# A nanobody against nucleoid-associated protein GXZ13_02155

The starting design is a 118-residue nanobody that lies against a mostly helical surface of its target, nucleoid-associated protein GXZ13_02155 from a Synergistaceae bacterium.

Target sequence: MKMDKLLKQAKILQEQMDKMQKELSQKIIIGEAGGGMVKIEMNGNGEALSVSISPEVVNSDDIEMLEDLVLAALKDAILKKEDISNKNINSISQNFGDLPNWI

Starting nanobody: QVQLVESGGGLVQPGGSLRLSCAASGFIFSAAIMNWYRQVPGQGLEWVTSITTGGTATYADSVKGRFTVSRDNPKSTVSLQMNSLKPEDTGVYYCMAVDLERKYRLHWGQGTQVTVSS

This is the structural model for those sequences.
Amino acid sequence: MKMDKLLKQAKILQEQMDKMQKELSQKIIIGEAGGGMVKIEMNGNGEALSVSISPEVVNSDDIEMLEDLVLAALKDAILKKEDISNKNINSISQNFGDLPNWI
Amino acid sequence: QVQLVESGGGLVQPGGSLRLSCAASGFIFSAAIMNWYRQVPGQGLEWVTSITTGGTATYADSVKGRFTVSRDNPKSTVSLQMNSLKPEDTGVYYCMAVDLERKYRLHWGQGTQVTVSS
Repeated sequence: MKMDKLLKQAKILQEQMDKMQKELSQKIIIGEAGGGMVKIEMNGNGEALSVSISPEVVNSDDIEMLEDLVLAALKDAILKKEDISNKNINSISQNFGDLPNWI
Repeated sequence: QVQLVESGGGLVQPGGSLRLSCAASGFIFSAAIMNWYRQVPGQGLEWVTSITTGGTATYADSVKGRFTVSRDNPKSTVSLQMNSLKPEDTGVYYCMAVDLERKYRLHWGQGTQVTVSS
């Protein structure tokens, strides 16, 4: 197969990934812990947007609990982000192999 | 410099097995979704298999039950065990990474030839 045809197919796949990355940047994911007392908002590309902490968990005598809740909320957000991105990436990768060989 | 280097291709008889390996460098391997594609003679690129950052594998229908993808994050390698090979599996096999830390930039290997023939 000629190098030029392979490079064109690879470029088309890269363009599809670029479009998906833009779409994911517009999606909002909320990770939470403590029944919603700590919430971390990020977009589908994993950019952190905001943190919300209930005053009920702010206690100077127990900073470790707050730290644990923040870490748990962050892990929850990351897992949700990974699920969405993996599903979208797999769809693009799998469907690219179904394209006609006309390039 | 990002590099993906495939190895393990060769000539094998129908029904035989091969194990392909892809060694990665120059990016955060554990933050990449790894893929195998193949170029069958007279056709474009065909998706073969993917393995997510968490190790979940999916396969094209034509290879399910015969091929197994795996990854070794500490060694920055992805492997493809190919069993019960058929002449239609003949092609150039490419390793490809979707780099989640670099805005889903694709990294491609140079390919390794697999030939299944009597």

Numbering is sequential along each chain, not by an antibody scheme. The binder's CDR3 rests on the target helix bearing L13, Q14, M17 and Q21, while CDR1 and CDR2 meet another helix around target N86. Framework residues cover target L6, A10 and S93.

All structures here are computed, and rankings reflect predicted interface quality rather than measured affinity. Each mutant is compared with the parent, the best design so far, and every edit is in the binder.

## V to F at position 98

What happens when this CDR3 valine becomes aromatic? The mutant ranks far lower. V98 packs between target M17 and I89, whereas the phenylalanine version has no reliable pose. The ring is probably too bulky for that space.

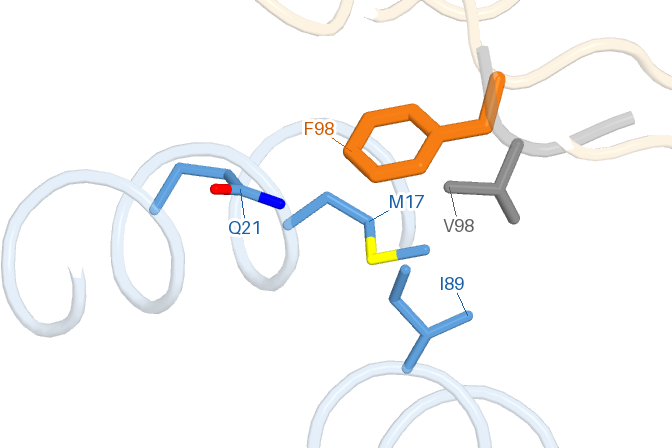
V to F at position 98 near target M17, Q21 and I89, with the old side chain gray, the new one orange and target residues blue. In every panel, a dashed line is a polar contact in that particular model; the discussion ignores those that don't recur across predictions.

## L to E at position 106

How does an acid fare in place of this CDR3 leucine? It ranks far lower. L106 lies against target L13, Q14 and M17, and its backbone hydrogen-bonds to Q14. With glutamate, no dependable pose emerges, plausibly because a charge suits this greasy patch poorly.

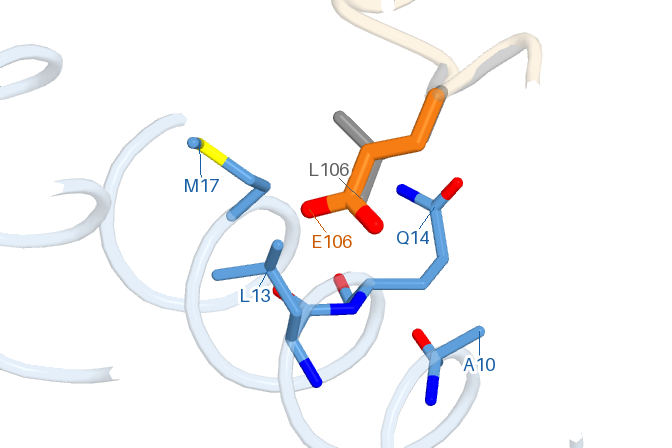
L to E at position 106, overlaid on the parent's pose, near target L13, Q14 and M17.

## N to H at position 35

What does histidine do at this CDR1 site? The ranking is about the same, and the parent stays. N35 only grazes target S93, and H35 grazes both I89 and S93, so neither seems to contribute much.

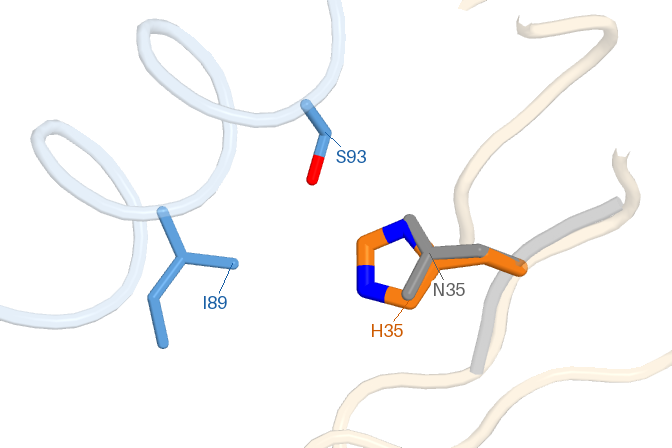
N to H at position 35 beside target I89 and S93.

## L to R at position 106

What about a positive charge here? Arginine ranks far lower. Leucine's contacts with target L13, Q14 and M17 give way to an uncertain pose. Since both charges fare badly, the site appears to prefer a nonpolar residue.

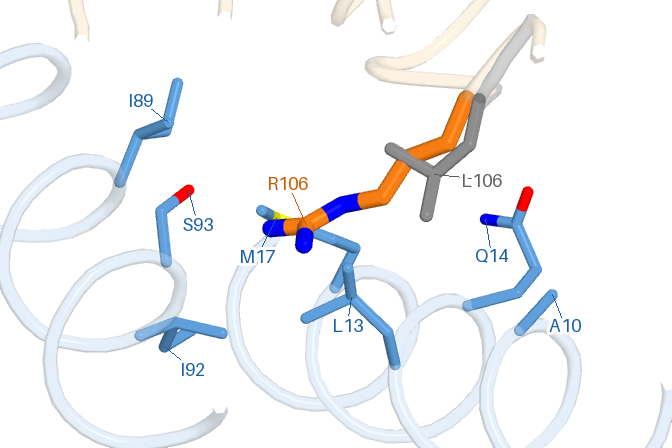
L to R at position 106, overlaid on the parent's pose, near target L13, M17 and I89.

## T to R at position 53, G to R at position 54, V to I at position 98

How do two CDR2 arginines and a CDR3 isoleucine fare together? The mutant ranks higher and becomes the parent. T53 only brushes target N86 and G54 has no steady partner, but each arginine forms a salt bridge with target E82.

I98 keeps valine's contact with target M17, though not with I89. Binder I33 and T52 stop packing on target N86, and binder Y104 leaves target L24. Charge pairing may outweigh these losses, but no single edit can take the credit.

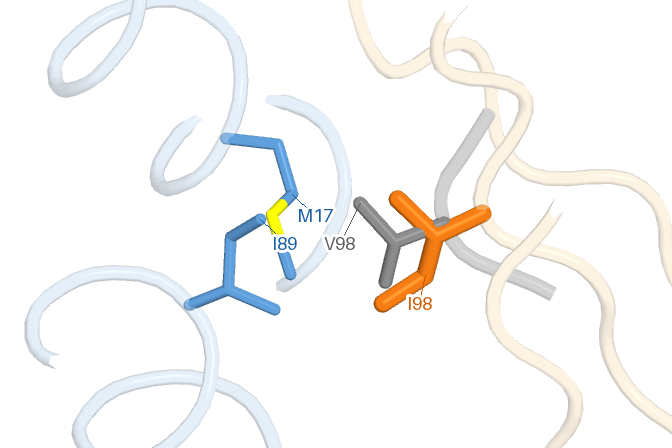
V to I at position 98 beside target M17 and I89.

## T to W at position 58

What follows when this CDR2 threonine becomes tryptophan? The design ranks higher, and W58 is carried forward. Threonine's hydrogen bond to target Q94 is exchanged for packing on target N86 and N90, whose flat amides can lie against a broad ring. That added surface may explain the gain.

Elsewhere, binder Y37, L45 and T52 gain packing on target L13, Q9 and N86, respectively. Binder I33 eases off target I89, L45 leaves target F96, and Y37 loses its hydrogen bond to the target's S93 backbone.

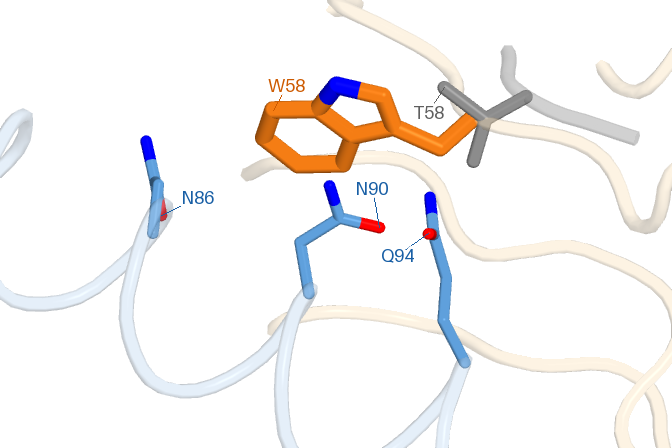
T to W at position 58 with target N86, N90 and Q94.

## Y to E at position 104

How does glutamate compare with this CDR3 tyrosine? It ranks far lower. In the parent, Y104 packs on target M20, Q21 and I89 and hydrogen-bonds to target S85, while its backbone bonds to target Q14. The mutant cannot be placed reliably, and glutamate probably cannot replace the ring's packing.

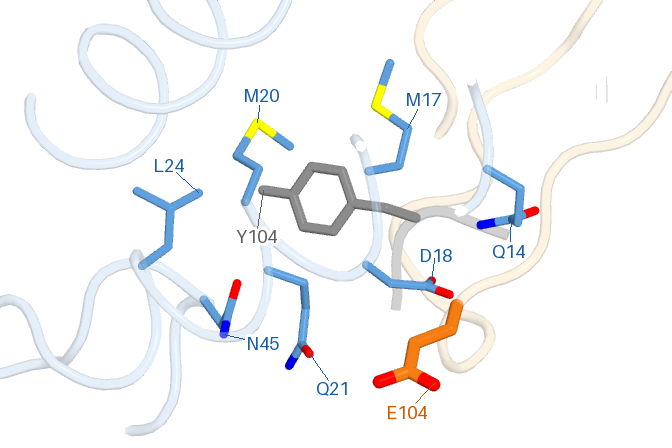
Y to E at position 104, overlaid on the parent's pose, near target M17, M20 and Q21.

## L to G at position 106

What if this side chain is removed? The mutant ranks far lower. It adopts a different pose, where G106 has no lasting target contact. Leucine's packing on target L13, Q14 and M17 therefore seems to help fix the nanobody's orientation.

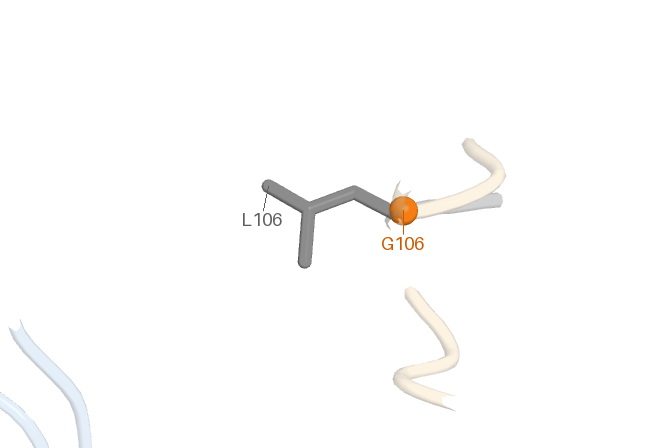
L to G at position 106, with the old binder overlaid on the new pose and no target residue near enough to draw.

## R to G at position 54

What does restoring the original glycine do? The ranking hardly moves, and the parent keeps R54. Glycine gives up the salt bridge to target E82, so this bridge looks dispensable, perhaps because binder R53 remains available to pair with the acid.

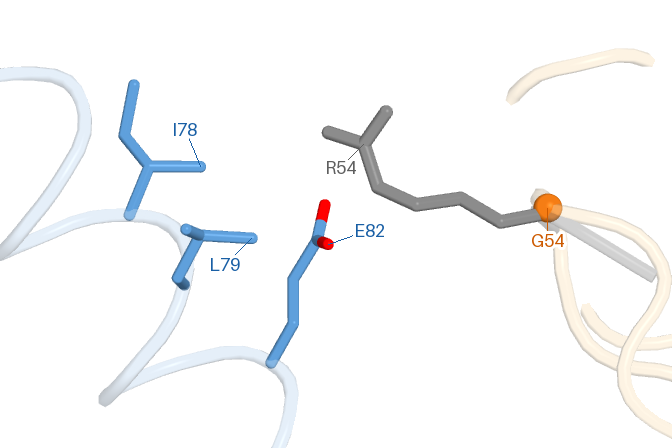
R to G at position 54 near target I78, L79 and E82.

## S to G at position 50

How does trimming this CDR2 serine play out? The mutant ranks lower. S50 only skims target S93, G50 has no steady contact, and binder Y104 loses its hydrogen bond to target S85. So faint a direct contact explains little, and added backbone flexibility may be responsible.

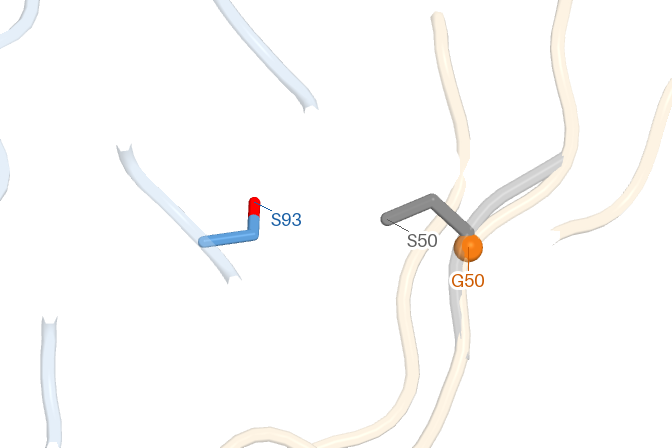
S to G at position 50 beside target S93.

## I to N at position 33

What does an amide do at this CDR1 site? It ranks lower. I33 lightly touches target N86 and I89, while N33 makes a hydrogen bond to N86.

Binder Y37 regains its bond to the target's S93 backbone and binder L45 returns to target F96. However, binder Y37, W58 and I98 lose packing on target L13, N86 and I89, respectively. The added bonds apparently do not repay that loss.

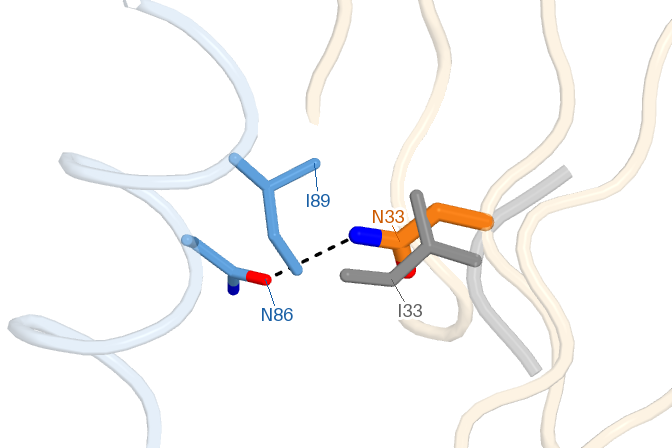
I to N at position 33 with target N86 and I89.

## R to P at position 54, Y to K at position 104, L to I at position 106

What comes of editing CDR2 and CDR3 together this way? The combination ranks far lower. No trustworthy pose remains to replace R54's bridge to target E82 or the packing of Y104 and L106 along target L13 to Q21. Earlier mutants make the CDR3 edits likely suspects, but their effects cannot be separated from the proline's.

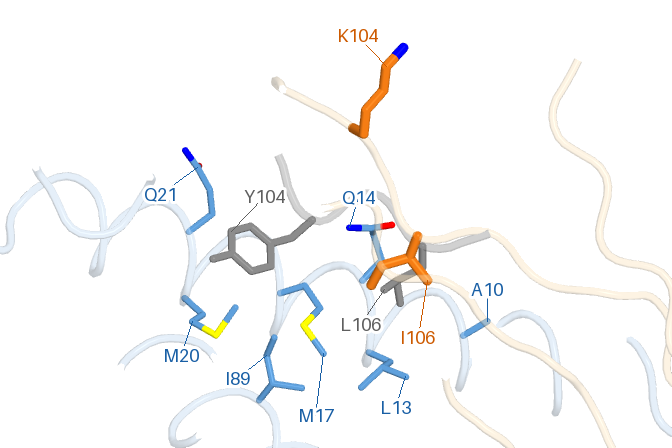
Y to K at position 104 and L to I at position 106, overlaid on the parent's pose, near target L13, M17 and M20.

## I to N at position 33, R to H at position 54, R to T at position 105

Where does this trio land? It ranks far lower. N33, like isoleucine, only grazes target N86 and I89. H54 trades the salt bridge for a faint contact with target E82, and T105 in CDR3 brushes target Q14 as arginine does.

Binder Y37 and L45 shift as they do with N33 alone, and binder T52 and W58 both stop packing on target N86. The drop exceeds that for N33 alone, suggesting that the other edits add to it.

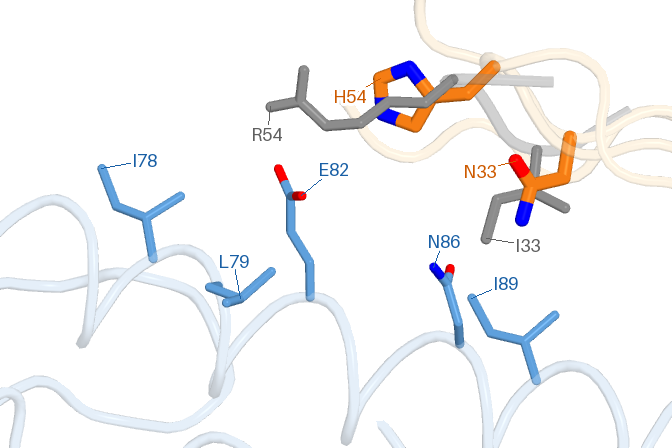
R to H at position 54 and I to N at position 33 near target E82, N86 and I89.

## Y to T at position 104

How does a smaller hydroxyl-bearing residue compare? Threonine ranks far lower, with no convincing pose. It is probably too short to reproduce tyrosine's packing on target M20, Q21 and I89 or to reach target S85.

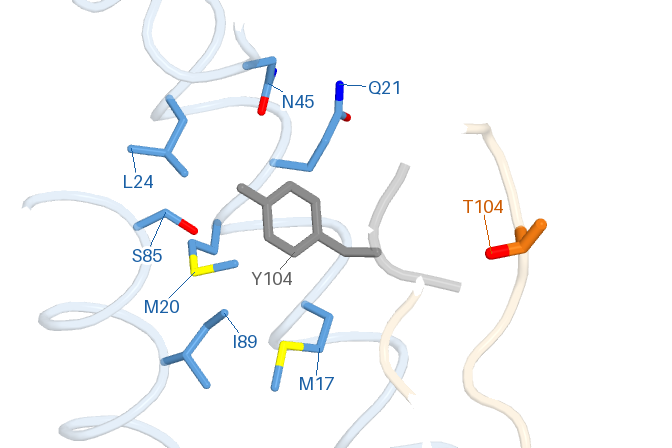
Y to T at position 104, overlaid on the parent's pose, near target M20, S85 and I89.

## R to Q at position 105

What happens when this arginine becomes neutral? The mutant ranks far lower, and its pose is uncertain. R105 makes only glancing contact with target Q14, so the contacts do not explain the drop.

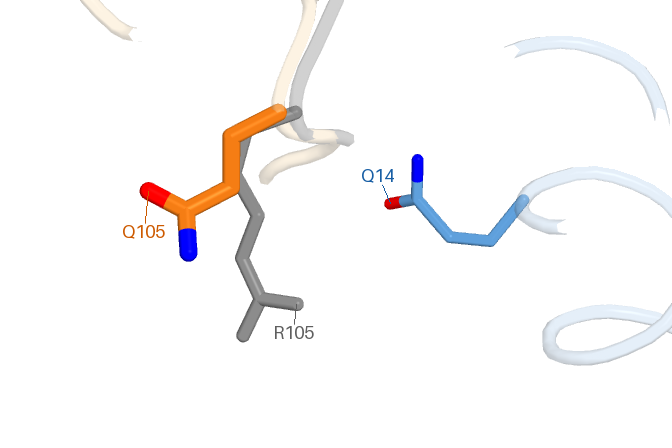
R to Q at position 105, overlaid on the parent's pose, beside target Q14.

## I to T at position 33

How does threonine fare here? It ranks higher, and this mutant becomes the parent. Both residues just skim target N86 and I89, leaving no clear explanation in the contacts. Threonine keeps the branching near the backbone that asparagine lacks, which may suit this polar edge.

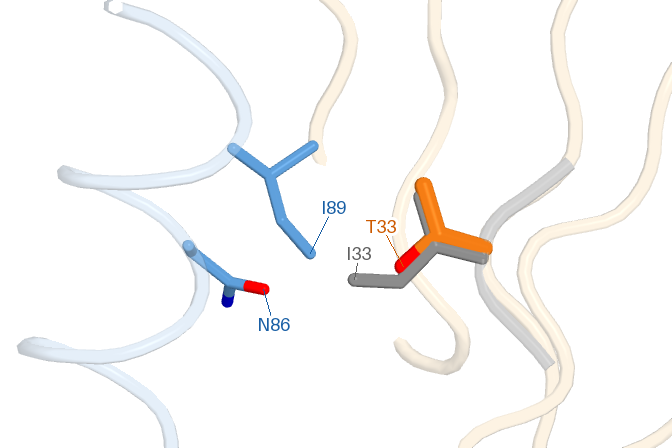
I to T at position 33 with target N86 and I89.

## L to F at position 106

What about a larger nonpolar residue? Phenylalanine ranks far lower and yields no reliable pose. Being hydrophobic is apparently not enough: the patch formed by target L13, Q14 and M17 seems to need leucine's size and shape.

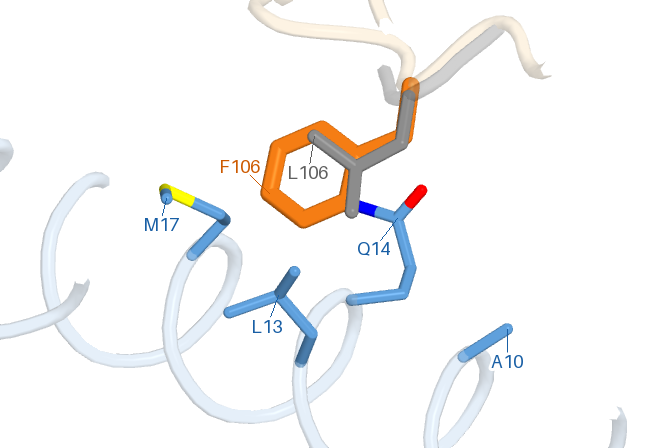
L to F at position 106, overlaid on the parent's pose, near target L13, Q14 and M17.

## R to K at position 105

How does lysine compare with arginine? The two rank about level, and R105 stays. Each only brushes target Q14. Given the results with glutamine and the threonine-containing trio, positive charge may matter here, although no salt bridge to the target is seen.

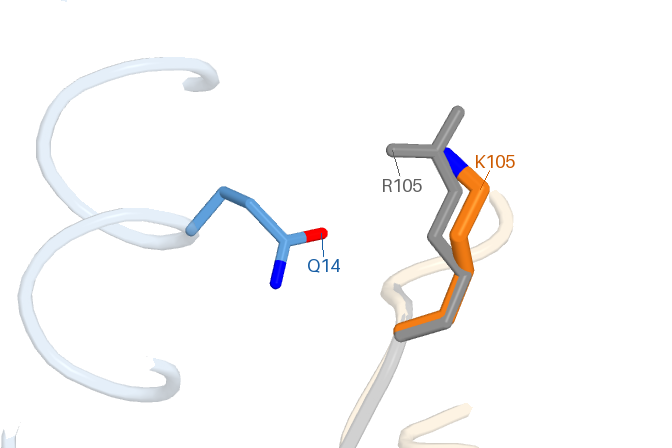
R to K at position 105 beside target Q14.

## Y to L at position 104

What does leucine make of the tyrosine's site? The mutant ranks far lower. L104 keeps the backbone bond to target Q14 and the packing on M20 and Q21, and adds M17. It loses target I89 and the bond to S85, while binder I98 also leaves I89. Tyrosine's reach across both helices seems to be what counts.

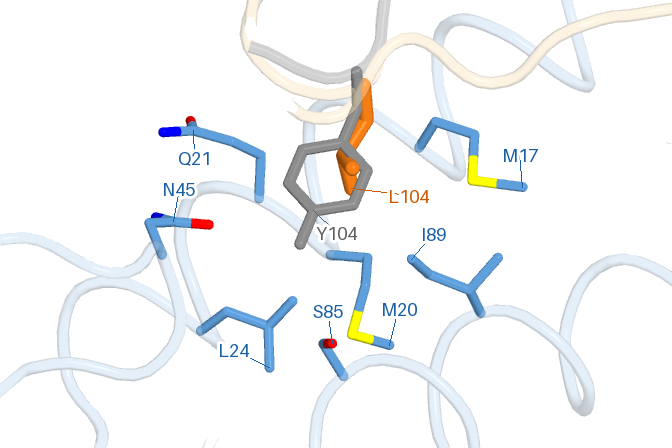
Y to L at position 104 with target M17, M20, S85 and I89.

## What this target wants from a binder

The best design carries T33, R53, R54, W58 and I98. It ranks far higher than the start, and its predicted interface is confident.

Final nanobody: QVQLVESGGGLVQPGGSLRLSCAASGFIFSAATMNWYRQVPGQGLEWVTSITRRGTAWYADSVKGRFTVSRDNPKSTVSLQMNSLKPEDTGVYYCMAIDLERKYRLHWGQGTQVTVSS

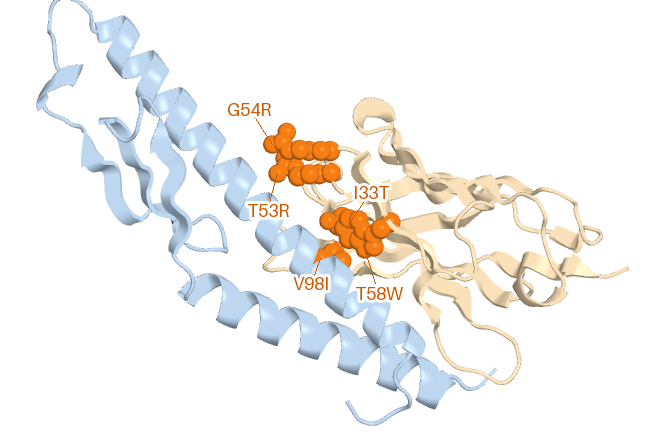
The final complex, with the target pale blue, the binder pale orange and side chains that differ from the start as orange spheres.

The predictions favor a closely fitted CDR3. That means tyrosine at 104 spanning target M20, Q21, S85 and I89, leucine at 106 on target L13, Q14 and M17, and backbone bonds from both to Q14. They also favor a compact branched residue at 98 and arginine or lysine at 105.

Along the other helix, the models prefer tryptophan at 58 over target N86 and N90, threonine at 33 and serine at 50. Positive charge near target E82 appears useful, though R54 is dispensable with R53 present. Binder framework residues Y37, Q39, L45, W47 and W108 supply further packing, but their alternatives are untested.

The predictions argue against phenylalanine at 98, smaller or charged residues at 104, and charge, a ring or glycine at 106. They also discourage glutamine at 105, glycine at 50 and asparagine at 33, where a new hydrogen bond comes at the expense of nearby packing.